# Designing an antibody Fv against a DUF3775 domain-containing protein from Tateyamaria

Target sequence: MELEIERAVVAQVVLMGRELERAEAELRGLIDRLDTDEQAELIAIMWVGRGAFEPDDWNEALHTAESEATTPCADYLLGTPHFTDHLEAGMEALGLPLGDDEDALLR

Starting Fv, with heavy chain (HC) and light chain (LC) each numbered sequentially: VH: QVQLQQSGAEVKKPGSSVKVSCKASGGTLSYYVTSWVRQAPGQGLEWMGGINTFLGETNYAQKFQGRVTITADESTSTAYMELSSLRSEDTAVYYCAQGGPMAFYFDYWGKGTLVTVSS VL: SYVLTQPPSASGTPGQRVAISCSGSNSNKRSLLAHWYQQLPGAAPKLLIYSNNQRPSGVPDRFSGSNSGTSASLAISRLQSEDEADYYCAAWDRDLVTWVFGGGTKVTVL

Computed backbone of the complex, before any changes:
Amino acid sequence: MELEIERAVVAQVVLMGRELERAEAELRGLIDRLDTDEQAELIAIMWVGRGAFEPDDWNEALHTAESEATTPCADYLLGTPHFTDHLEAGMEALGLPLGDDEDALLR
Amino acid sequence: QVQLQQSGAEVKKPGSSVKVSCKASGGTLSYYVTSWVRQAPGQGLEWMGGINTFLGETNYAQKFQGRVTITADESTSTAYMELSSLRSEDTAVYYCAQGGPMAFYFDYWGKGTLVTVSS
Amino acid sequence: SYVLTQPPSASGTPGQRVAISCSGSNSNKRSLLAHWYQQLPGAAPKLLIYSNNQRPSGVPDRFSGSNSGTSASLAISRLQSEDEADYYCAAWDRDLVTWVFGGGTKVTVL
């Protein structure tokens, strides 16, 4: 499975999202600079991770994220409780676990 | 375009319950968050709770936890709010309001349902 | 607990600019993401501004919004008699998983 968004970028979103009291403005800037395809992928990954879609229904999740995008991506993600855990779980369910990417960023 | 049709006005006695309906047309509840917001006479807006049928989640404001139940019937595109153990201070207009599955705001509002609680 | 504070009233004459503040208290010190609703006399609320400064289709450009840290502001330029209404700010508190409304501001056109 291949994503338009880089795994390292998803990992960065997760790690910054766990430090919002310090990193919110920088995280919003990161998300806002992603293209619309990458933003839709972030939302779809989160929906898979929270169980709204099965991993096999990825194309439906992605299409829904693209067609229902009425709120800016950063506002939606940062307003969703536990969004970082959902992103991690979604990447794992898609066969793209973030452990190494996160370890690389923590150095 | 979503339109929200609410059930009619009700007069209730203290201690009873009320169940207000909100029927959506032009969309399905599977793609919308339905919230319930009340307004007592001369007062401001107060969120009671909401149901996200897209994500399968229901949330209640702490003030109403234990007295309010919000449900949806997707086959009829109808959401319901039931408030139990009614008191006179529950006299208010009860609005349903909807946003899209990703919206953190209320795009569409019903016209409101007046519930009067009096002995 | 998250609280949104608005002045109870504001007024102006036709053609003036009126601004309404919405001050948030948040123990986590997060930026306020405010939405604004207009309620005309006898009517249901209507979305006026979302996500601090976004204007839905059909809302005149004389309505604008802004934020600074934990505060937001709604501005009405070129005030008109039909703008006489109650205005509410609202925000999502993700920690308490609840919507919070401000107390509302009654705008009077003199």
């Amino acid at each position: 499975m291949e994503l338009e968004i880089e795994r390292a970028v998803v990992a960065q979103v997760v790690l910054m999202g766990r430090e919002l009291e310090r990193a919110e403005a920088e995280l919003r800037g990161l998300i806002d600079r992603l293209d619309t395809d990458e933003q839709a992928e972030l939302i779809a990954i989160m929906w898979v991770g929270r169980g709204a879609f099965e991993p096999d229904d990825w194309n439906e999740a992605l299409h829904t994220a693209e067609s229902e995008a009425t709120t800016p991506c950063a506002d939606y993600l940062l307003g969703t409780p536990h969004f970082t855990d959902h992103l991690e779980a979604g990447m794992e369910a898609l066969g793209l676990p973030l452990g190494d990417d996160e370890d690389a960023l923590l150095r | 375009q979503v339109q929200l049709q609410q059930s009619g006005a009700e007069v209730k006695k203290p201690g009873s319950s009320v169940k207000v309906s909100c029927k959506a047309s032009g969309g399905t509840l599977s793609y919308y968050v339905t919230s319930w917001v009340r307004q007592a006479p001369g007062q401001g807006l107060e969120w009671m709770g909401g149901i996200n049928t897209f994500l399968g989640e229901t949330n209640y404001a702490q003030k109403f936890q234990g007295r309010v139940t919000i449900t949806a019937d997707e086959s009829t595109s109808t959401a319901y709010m039931e408030l139990s153990s009614l008191r006179s201070e529950d006299t208010a207009v009860y609005y349903c309001a909807q946003g899209g599955p990703m919206a953190f705001y209320f795009d569409y509002w019903g016209k409101g349902t007046l519930v009067t609680v009096s002995s | 607990s998250y609280v949104l504070t608005q002045p109870p009233s504001a007024s102006g004459t036709p053609g003036q600019r009126v601004a309404i503040s919405c001050s948030g208290s948040n123990s986590n010190k997060r930026s306020l993401l405010a939405h604004w609703y207009q309620q005309l006399p006898g009517a249901a609320p209507k979305l006026l501004i979302y996500s601090n400064n976004q204007r839905p289709s059909g809302v005149p450009d004389r309505f604008s919004g802004s934020n600074s840290g934990t505060s937001a502001s709604l501005a009405i330029s070129r005030l008109q008699s039909e703008d006489e209404a109650d205005y509410y700010c609202a925000a999502w508190d993700r920690d308490l998983v609840t919507w919070v409304f401000g107390g509302g501001t009654k705008v009077t056109v003199l």

All structures here are computer models, and the effects on binding are predicted from them rather than measured.

## Step 1: HC F54Y/LC S51L

HC F54Y/LC S51L is predicted to bind worse than its parent, the starting design. HC Phe54, in CDR-H2, rests against target Trp47, Phe53 and Thr64, while LC Ser51 only grazes target Pro72 and Asp75. Tyrosine's hydroxyl may suit this largely nonpolar patch poorly, but the variant cannot be placed reliably, so neither change can be singled out.

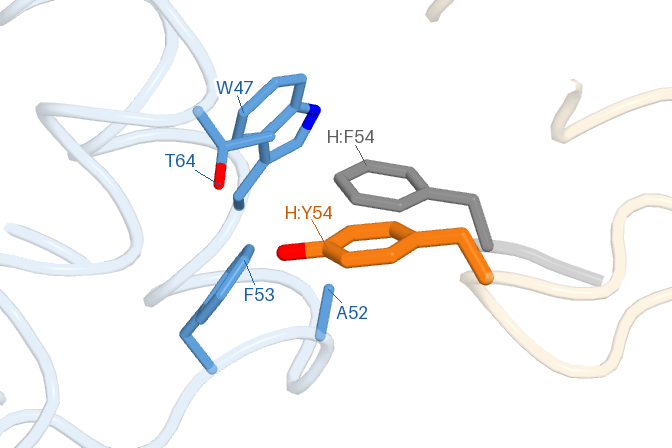
HC F54Y overlaid on the parent's pose near target Trp47, Phe53 and Thr64, with the old side chain gray, the new one orange and target residues blue. Only one of the repeated predictions is pictured each time, with dashes for its possible hydrogen bonds; the text goes by what most predictions agree on, which may be fewer bonds.

## Step 2: HC L55F/LC S31P

With HC L55F/LC S31P, predicted affinity increases. HC Leu55 reaches only target Arg50, whereas Phe55 also meets Trp47 and Ala52. Neighboring HC Phe54 trades target Thr64 for Ala52. LC Ser31 skims target Glu24, and Pro31 has no lasting contact. The broader aromatic surface is a plausible source of the gain, though proline may also stiffen CDR-L1. This variant becomes the parent.

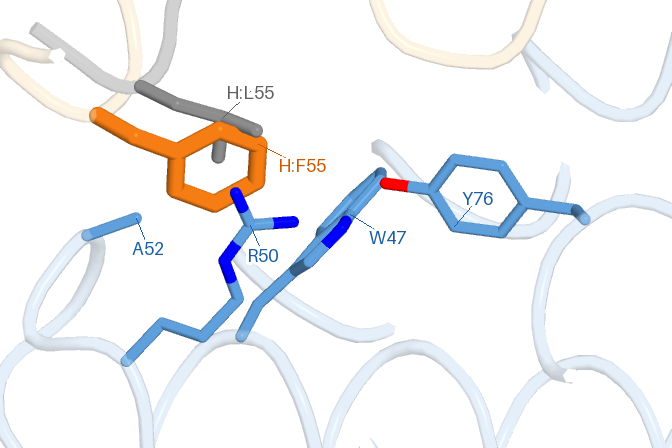
HC L55F with target Trp47, Arg50, Ala52 and Tyr76.

## Step 3: HC F55W/LC R94D

HC F55W/LC R94D underperforms badly in silico. In the parent, LC Arg94 of CDR-L3 forms a salt bridge with target Glu24 and lies against Gly79, despite the like charge of nearby Arg28. Aspartate could repel Glu24, and tryptophan may be too large for the HC Phe55 site. Both ideas are tentative because no dependable pose emerges. The parent stays.

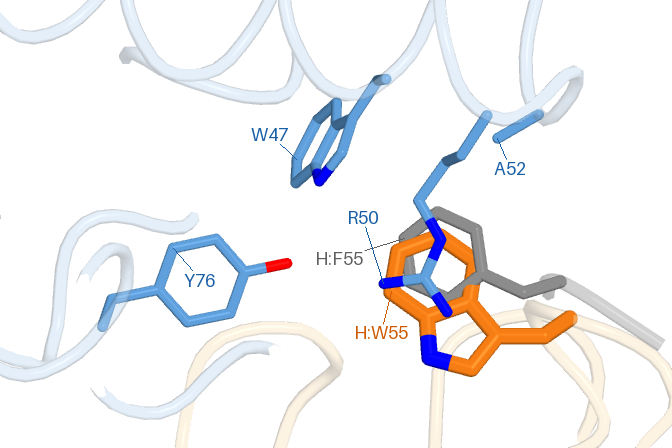
HC F55W with target Trp47, Arg50, Ala52 and Tyr76.

## Step 4: HC Y31W/F55Y

Predicted affinity falls sharply with HC Y31W/F55Y. HC Tyr31, in CDR-H1, only brushes target Thr64, and tryptophan adds bulk there. HC Tyr55 brings a hydroxyl to a ring that sits against target Trp47, Arg50 and Ala52. Either could disturb the fit, but the variant's placement is too uncertain to tell. Neither change is kept.

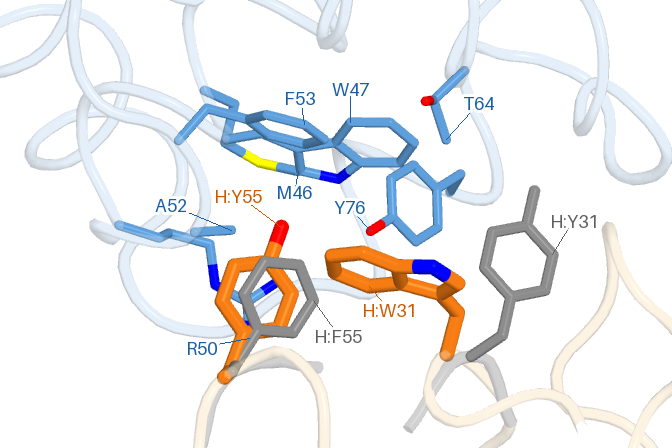
HC F55Y and Y31W overlaid on the parent's pose near target Trp47, Arg50, Phe53 and Thr64.

## Step 5: HC F55L/LC W99I

HC F55L/LC W99I is predicted to diminish binding greatly. Returning to HC Leu55 presumably gives up the ring's contacts with target Trp47 and Ala52. LC Trp99 has no persistent target contact, so any effect of replacing it may be indirect. The starting design has a defined pose with leucine and this variant has none, so the reversion alone may not explain the drop. The parent is unchanged.

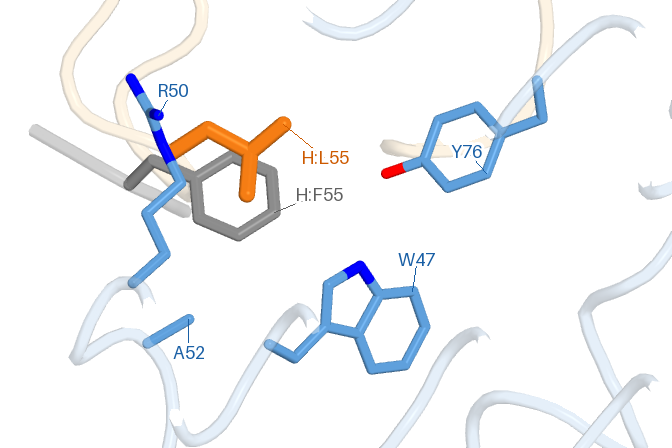
HC F55L with target Trp47, Arg50, Ala52 and Tyr76.

## Step 6: LC R30G/L33R

LC R30G/L33R is predicted to bind much worse. In the parent's CDR-L1, Arg30 just reaches target Glu24 and Leu33 leans on target Asp75. Arginine beside an aspartate looks attractive, but a salt bridge needs suitable geometry as well as opposite charges. Glycine may also loosen the loop. No trustworthy pose is available to test either idea, and both changes are dropped.

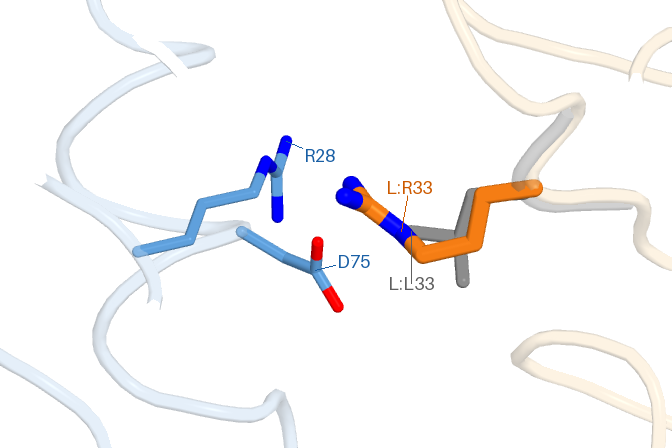
LC L33R overlaid on the parent's pose with target Arg28 and Asp75.

## Step 7: HC Y31M/LC R94K

For HC Y31M/LC R94K, predicted affinity decreases steeply. Methionine replaces a tyrosine only marginally in contact with target Thr64. LC Lys94 keeps the positive charge, but its shorter side chain lacks the flat guanidinium group that pairs with target Glu24. Charge alone may be insufficient, although the binding mode is unresolved and the HC change could contribute. The parent stands.

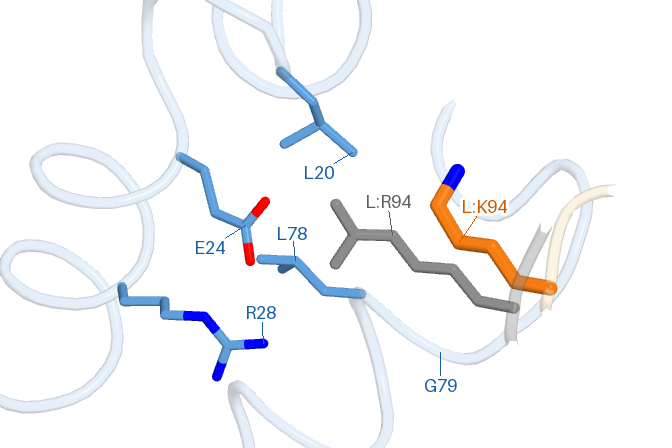
LC R94K with target Glu24, Arg28, Leu78 and Gly79.

## Step 8: HC P101A/F104L

HC P101A/F104L underperforms the parent in silico. In CDR-H3, Pro101 lightly touches target Glu68 and Tyr76, and Ala101 keeps only the touch on Tyr76. HC Phe104 covers target Tyr76 and Gly79, while Leu104 leaves Gly79 and meets Thr71, Asp75 and Tyr76. HC Phe54 also shifts from target Ala52 to Thr64. A flat ring may suit the exposed backbone at a glycine better than a branched chain does. The pair is discarded.

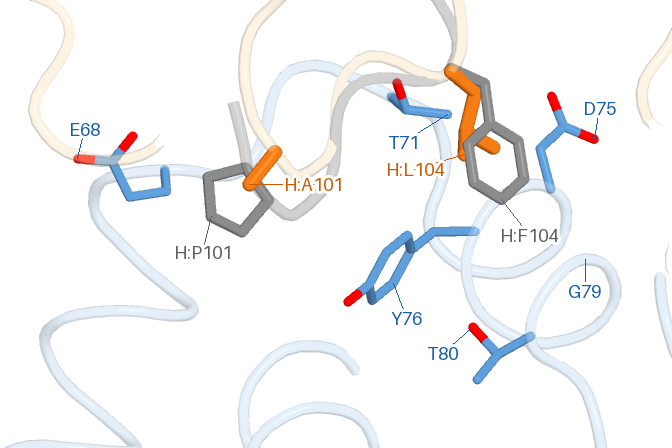
HC F104L and P101A with target Glu68, Thr71, Asp75, Tyr76 and Gly79.

## Step 9: HC P101V/LC T98A

Predicted affinity rises with HC P101V/LC T98A. The changed residues explain little: HC Val101 only grazes target Tyr76, and LC position 98 makes no regular contact before or after. Elsewhere, HC Phe104 gains target Thr71, and LC Pro31 settles against target Arg28. The changes may help by adjusting how the loops sit. Both are carried forward.

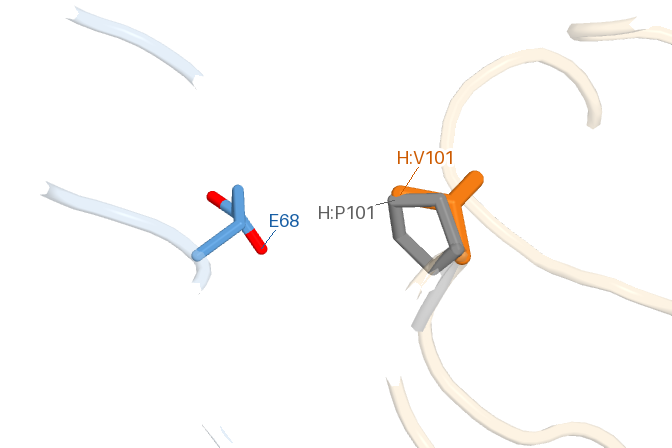
HC P101V with target Glu68.

## Step 10: HC L29F/LC Q54K

HC L29F/LC Q54K is predicted to bind far worse. HC position 29 stays clear of the target, and LC Lys54 adds only a faint touch on target Pro72. LC Arg94 gains a hydrogen bond to the backbone of target Leu78, while LC Pro31 loses target Arg28. These small shifts do not account for so large a drop. The step 9 parent remains.

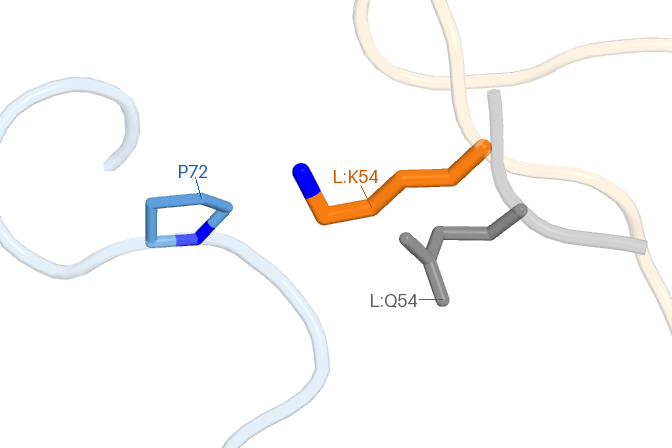
LC Q54K with target Pro72.

## Step 11: LC S51R/R94T

With LC S51R/R94T, predicted affinity decreases. LC Arg51 turns a marginal position into one that contacts target Pro72 and forms a salt bridge with Asp75. LC Thr94 meets target Pro81 but gives up Glu24 and Gly79. LC Arg30 takes over the Glu24 bridge, close to target Arg28, and hydrogen-bonds to the Leu78 backbone.

Meanwhile, HC Phe104 loses target Thr71 and LC Pro31 loses target Arg28. The new salt bridges apparently do not repay the lost contacts, and the parent is retained.

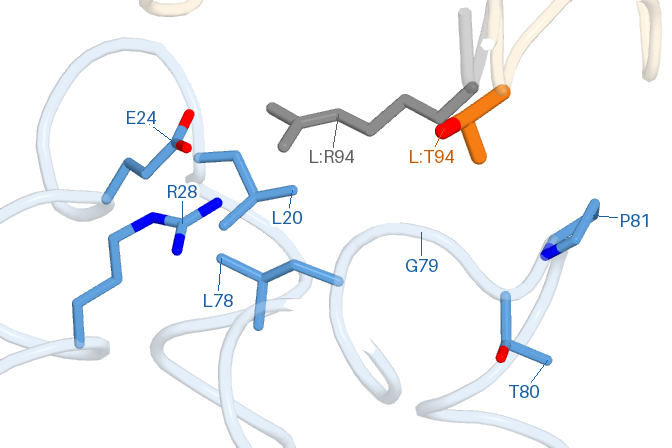
LC R94T with target Glu24, Arg28, Gly79 and Pro81.

## Step 12: HC Y31R/LC W99T

HC Y31R/LC W99T strongly outperforms the parent in silico. HC Tyr31 has no stable contact in the parent, but Arg31 forms a salt bridge with target Glu68. LC position 99 remains off the target, and HC Phe54 loses target Trp47 and Ala52. The long, positive side chain reaching an acidic residue is the most visible explanation, though LC Thr99 could help indirectly. This variant is the new parent.

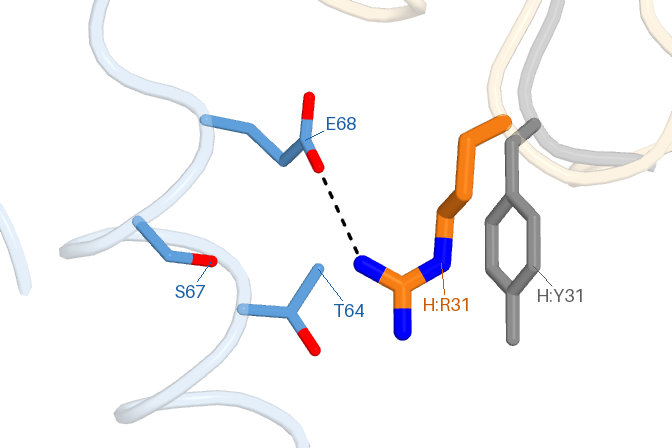
HC Y31R with target Thr64, Ser67 and Glu68.

## Step 13: HC M102L/LC R94F

Predicted affinity falls a long way with HC M102L/LC R94F. HC Met102 nestles among target Ile43, Trp47, Glu68, Ala69 and Tyr76, and its backbone hydrogen-bonds to Thr71. Branched leucine may not fit where flexible methionine does, and LC Phe94 cannot form a salt bridge with target Glu24. With no credible pose, the two effects cannot be separated. Neither change is adopted.

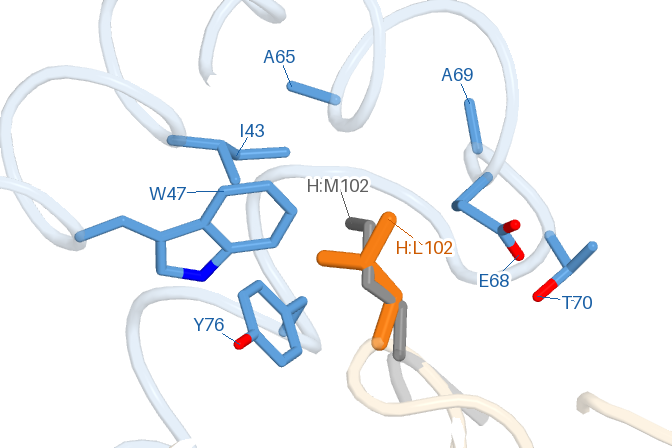
HC M102L with target Ile43, Trp47, Glu68, Ala69 and Tyr76.

## Step 14: HC A103D/LC R30H

HC A103D/LC R30H leaves predicted affinity about the same. HC Asp103 hydrogen-bonds to target Thr70 and Thr71, which alanine only skims. LC His30 likewise turns a glancing contact with target Glu24 into a hydrogen bond. However, HC Arg31 loses its salt bridge with target Glu68. Gains and losses may cancel, especially since polar groups must shed water to pair. The parent is kept.

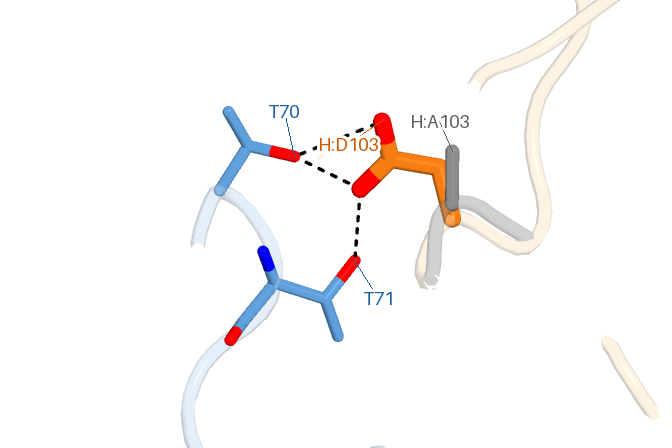
HC A103D with target Thr70 and Thr71.

## Step 15: HC R31Q/F104H

HC R31Q/F104H is predicted to diminish binding. Neutral HC Gln31 loses the bridge to target Glu68 and finds no replacement. HC His104, smaller and more polar than phenylalanine, keeps target Tyr76 but loses Thr71 and Gly79. HC Tyr105 gains a hydrogen bond to target Thr70, which seems too little to compensate. Both changes are set aside.

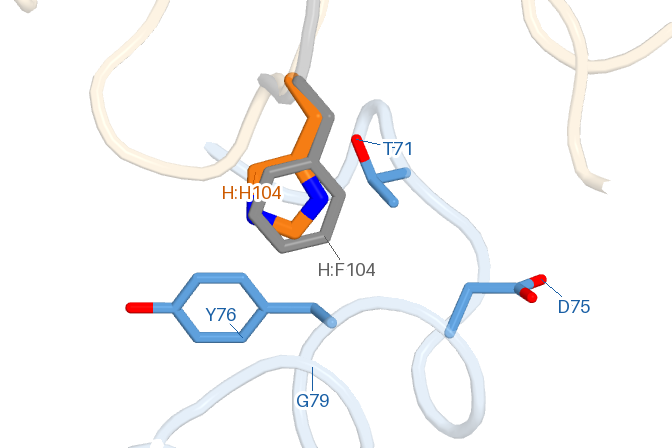
HC F104H with target Thr71, Asp75, Tyr76 and Gly79.

## Step 16: HC E57Y/LC P31S

HC E57Y/LC P31S underperforms by a wide margin in silico. Tyrosine removes the charge that pairs HC Glu57 with target Arg50, and serine replaces the LC proline resting on target Arg28. Either loss could matter, but the variant has no well-defined pose to show which. The parent carries on.

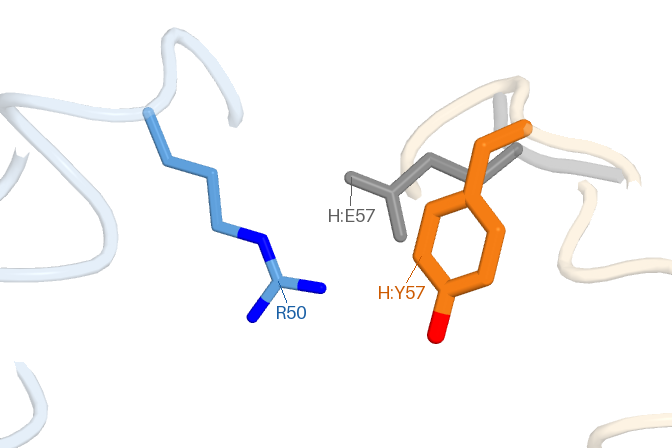
HC E57Y overlaid on the parent's pose with target Arg50.

## Step 17: HC F54M/LC P31V

With HC F54M/LC P31V, predicted affinity falls. HC Met54 keeps target Phe53 but exchanges Thr64 for Trp47, and LC Val31 loses proline's contact with target Arg28. Both replacements are nonpolar, so ring shape or loop rigidity may matter more here than hydrophobicity alone. The parent is retained.

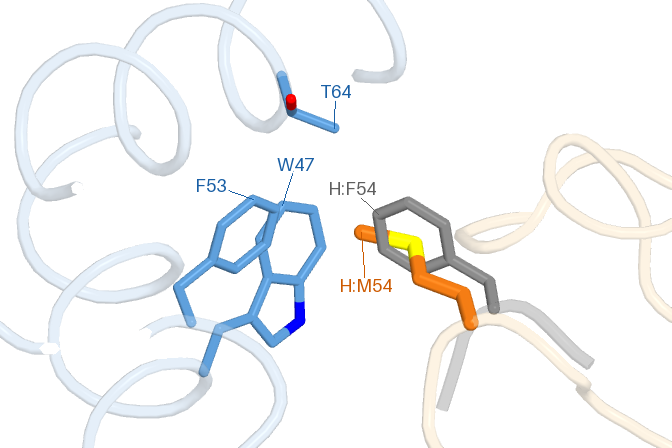
HC F54M with target Trp47, Phe53 and Thr64.

## What this target wants from a binder

The best design is the step 12 variant, carrying HC Y31R/L55F/P101V and LC S31P/T98A/W99T. It is predicted to bind far better than the starting design, and its interface is modelled with confidence.

Final sequence: VH: QVQLQQSGAEVKKPGSSVKVSCKASGGTLSRYVTSWVRQAPGQGLEWMGGINTFFGETNYAQKFQGRVTITADESTSTAYMELSSLRSEDTAVYYCAQGGVMAFYFDYWGKGTLVTVSS VL: SYVLTQPPSASGTPGQRVAISCSGSNSNKRPLLAHWYQQLPGAAPKLLIYSNNQRPSGVPDRFSGSNSGTSASLAISRLQSEDEADYYCAAWDRDLVATVFGGGTKVTVL

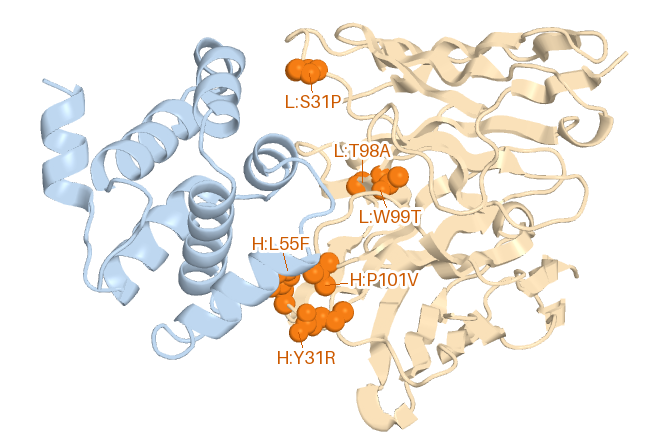
The final complex, with the target pale blue, the binder pale orange and side chains that differ from the start as orange spheres.

The predictions favor a nonpolar core. HC Met102 fills the site lined by target Ile43, Trp47 and Tyr76, with HC Val101 against Glu68. Phenylalanine is favored at HC 54, against target Phe53 and Thr64; at HC 55, against Trp47, Arg50 and Ala52; and at HC 104, against Thr71, Tyr76 and Gly79.

Around that core, they favor complementary charges: HC Arg31 with target Glu68, HC Glu57 with target Arg50, and LC Arg94 with target Glu24. The LC completes the surface, with Pro31 on target Arg28, Leu33 on Asp75, Val97 on Pro81, and Trp92 lying against Gly79 and hydrogen-bonding to its backbone.

The predictions disfavor swapping the phenylalanines for larger, more polar or non-aromatic residues, and replacing LC Arg94, even with lysine. They also give no reward for new polar contacts that come at the expense of existing ones. Since every change is tested with a partner, these preferences are inferences about each position rather than isolated effects.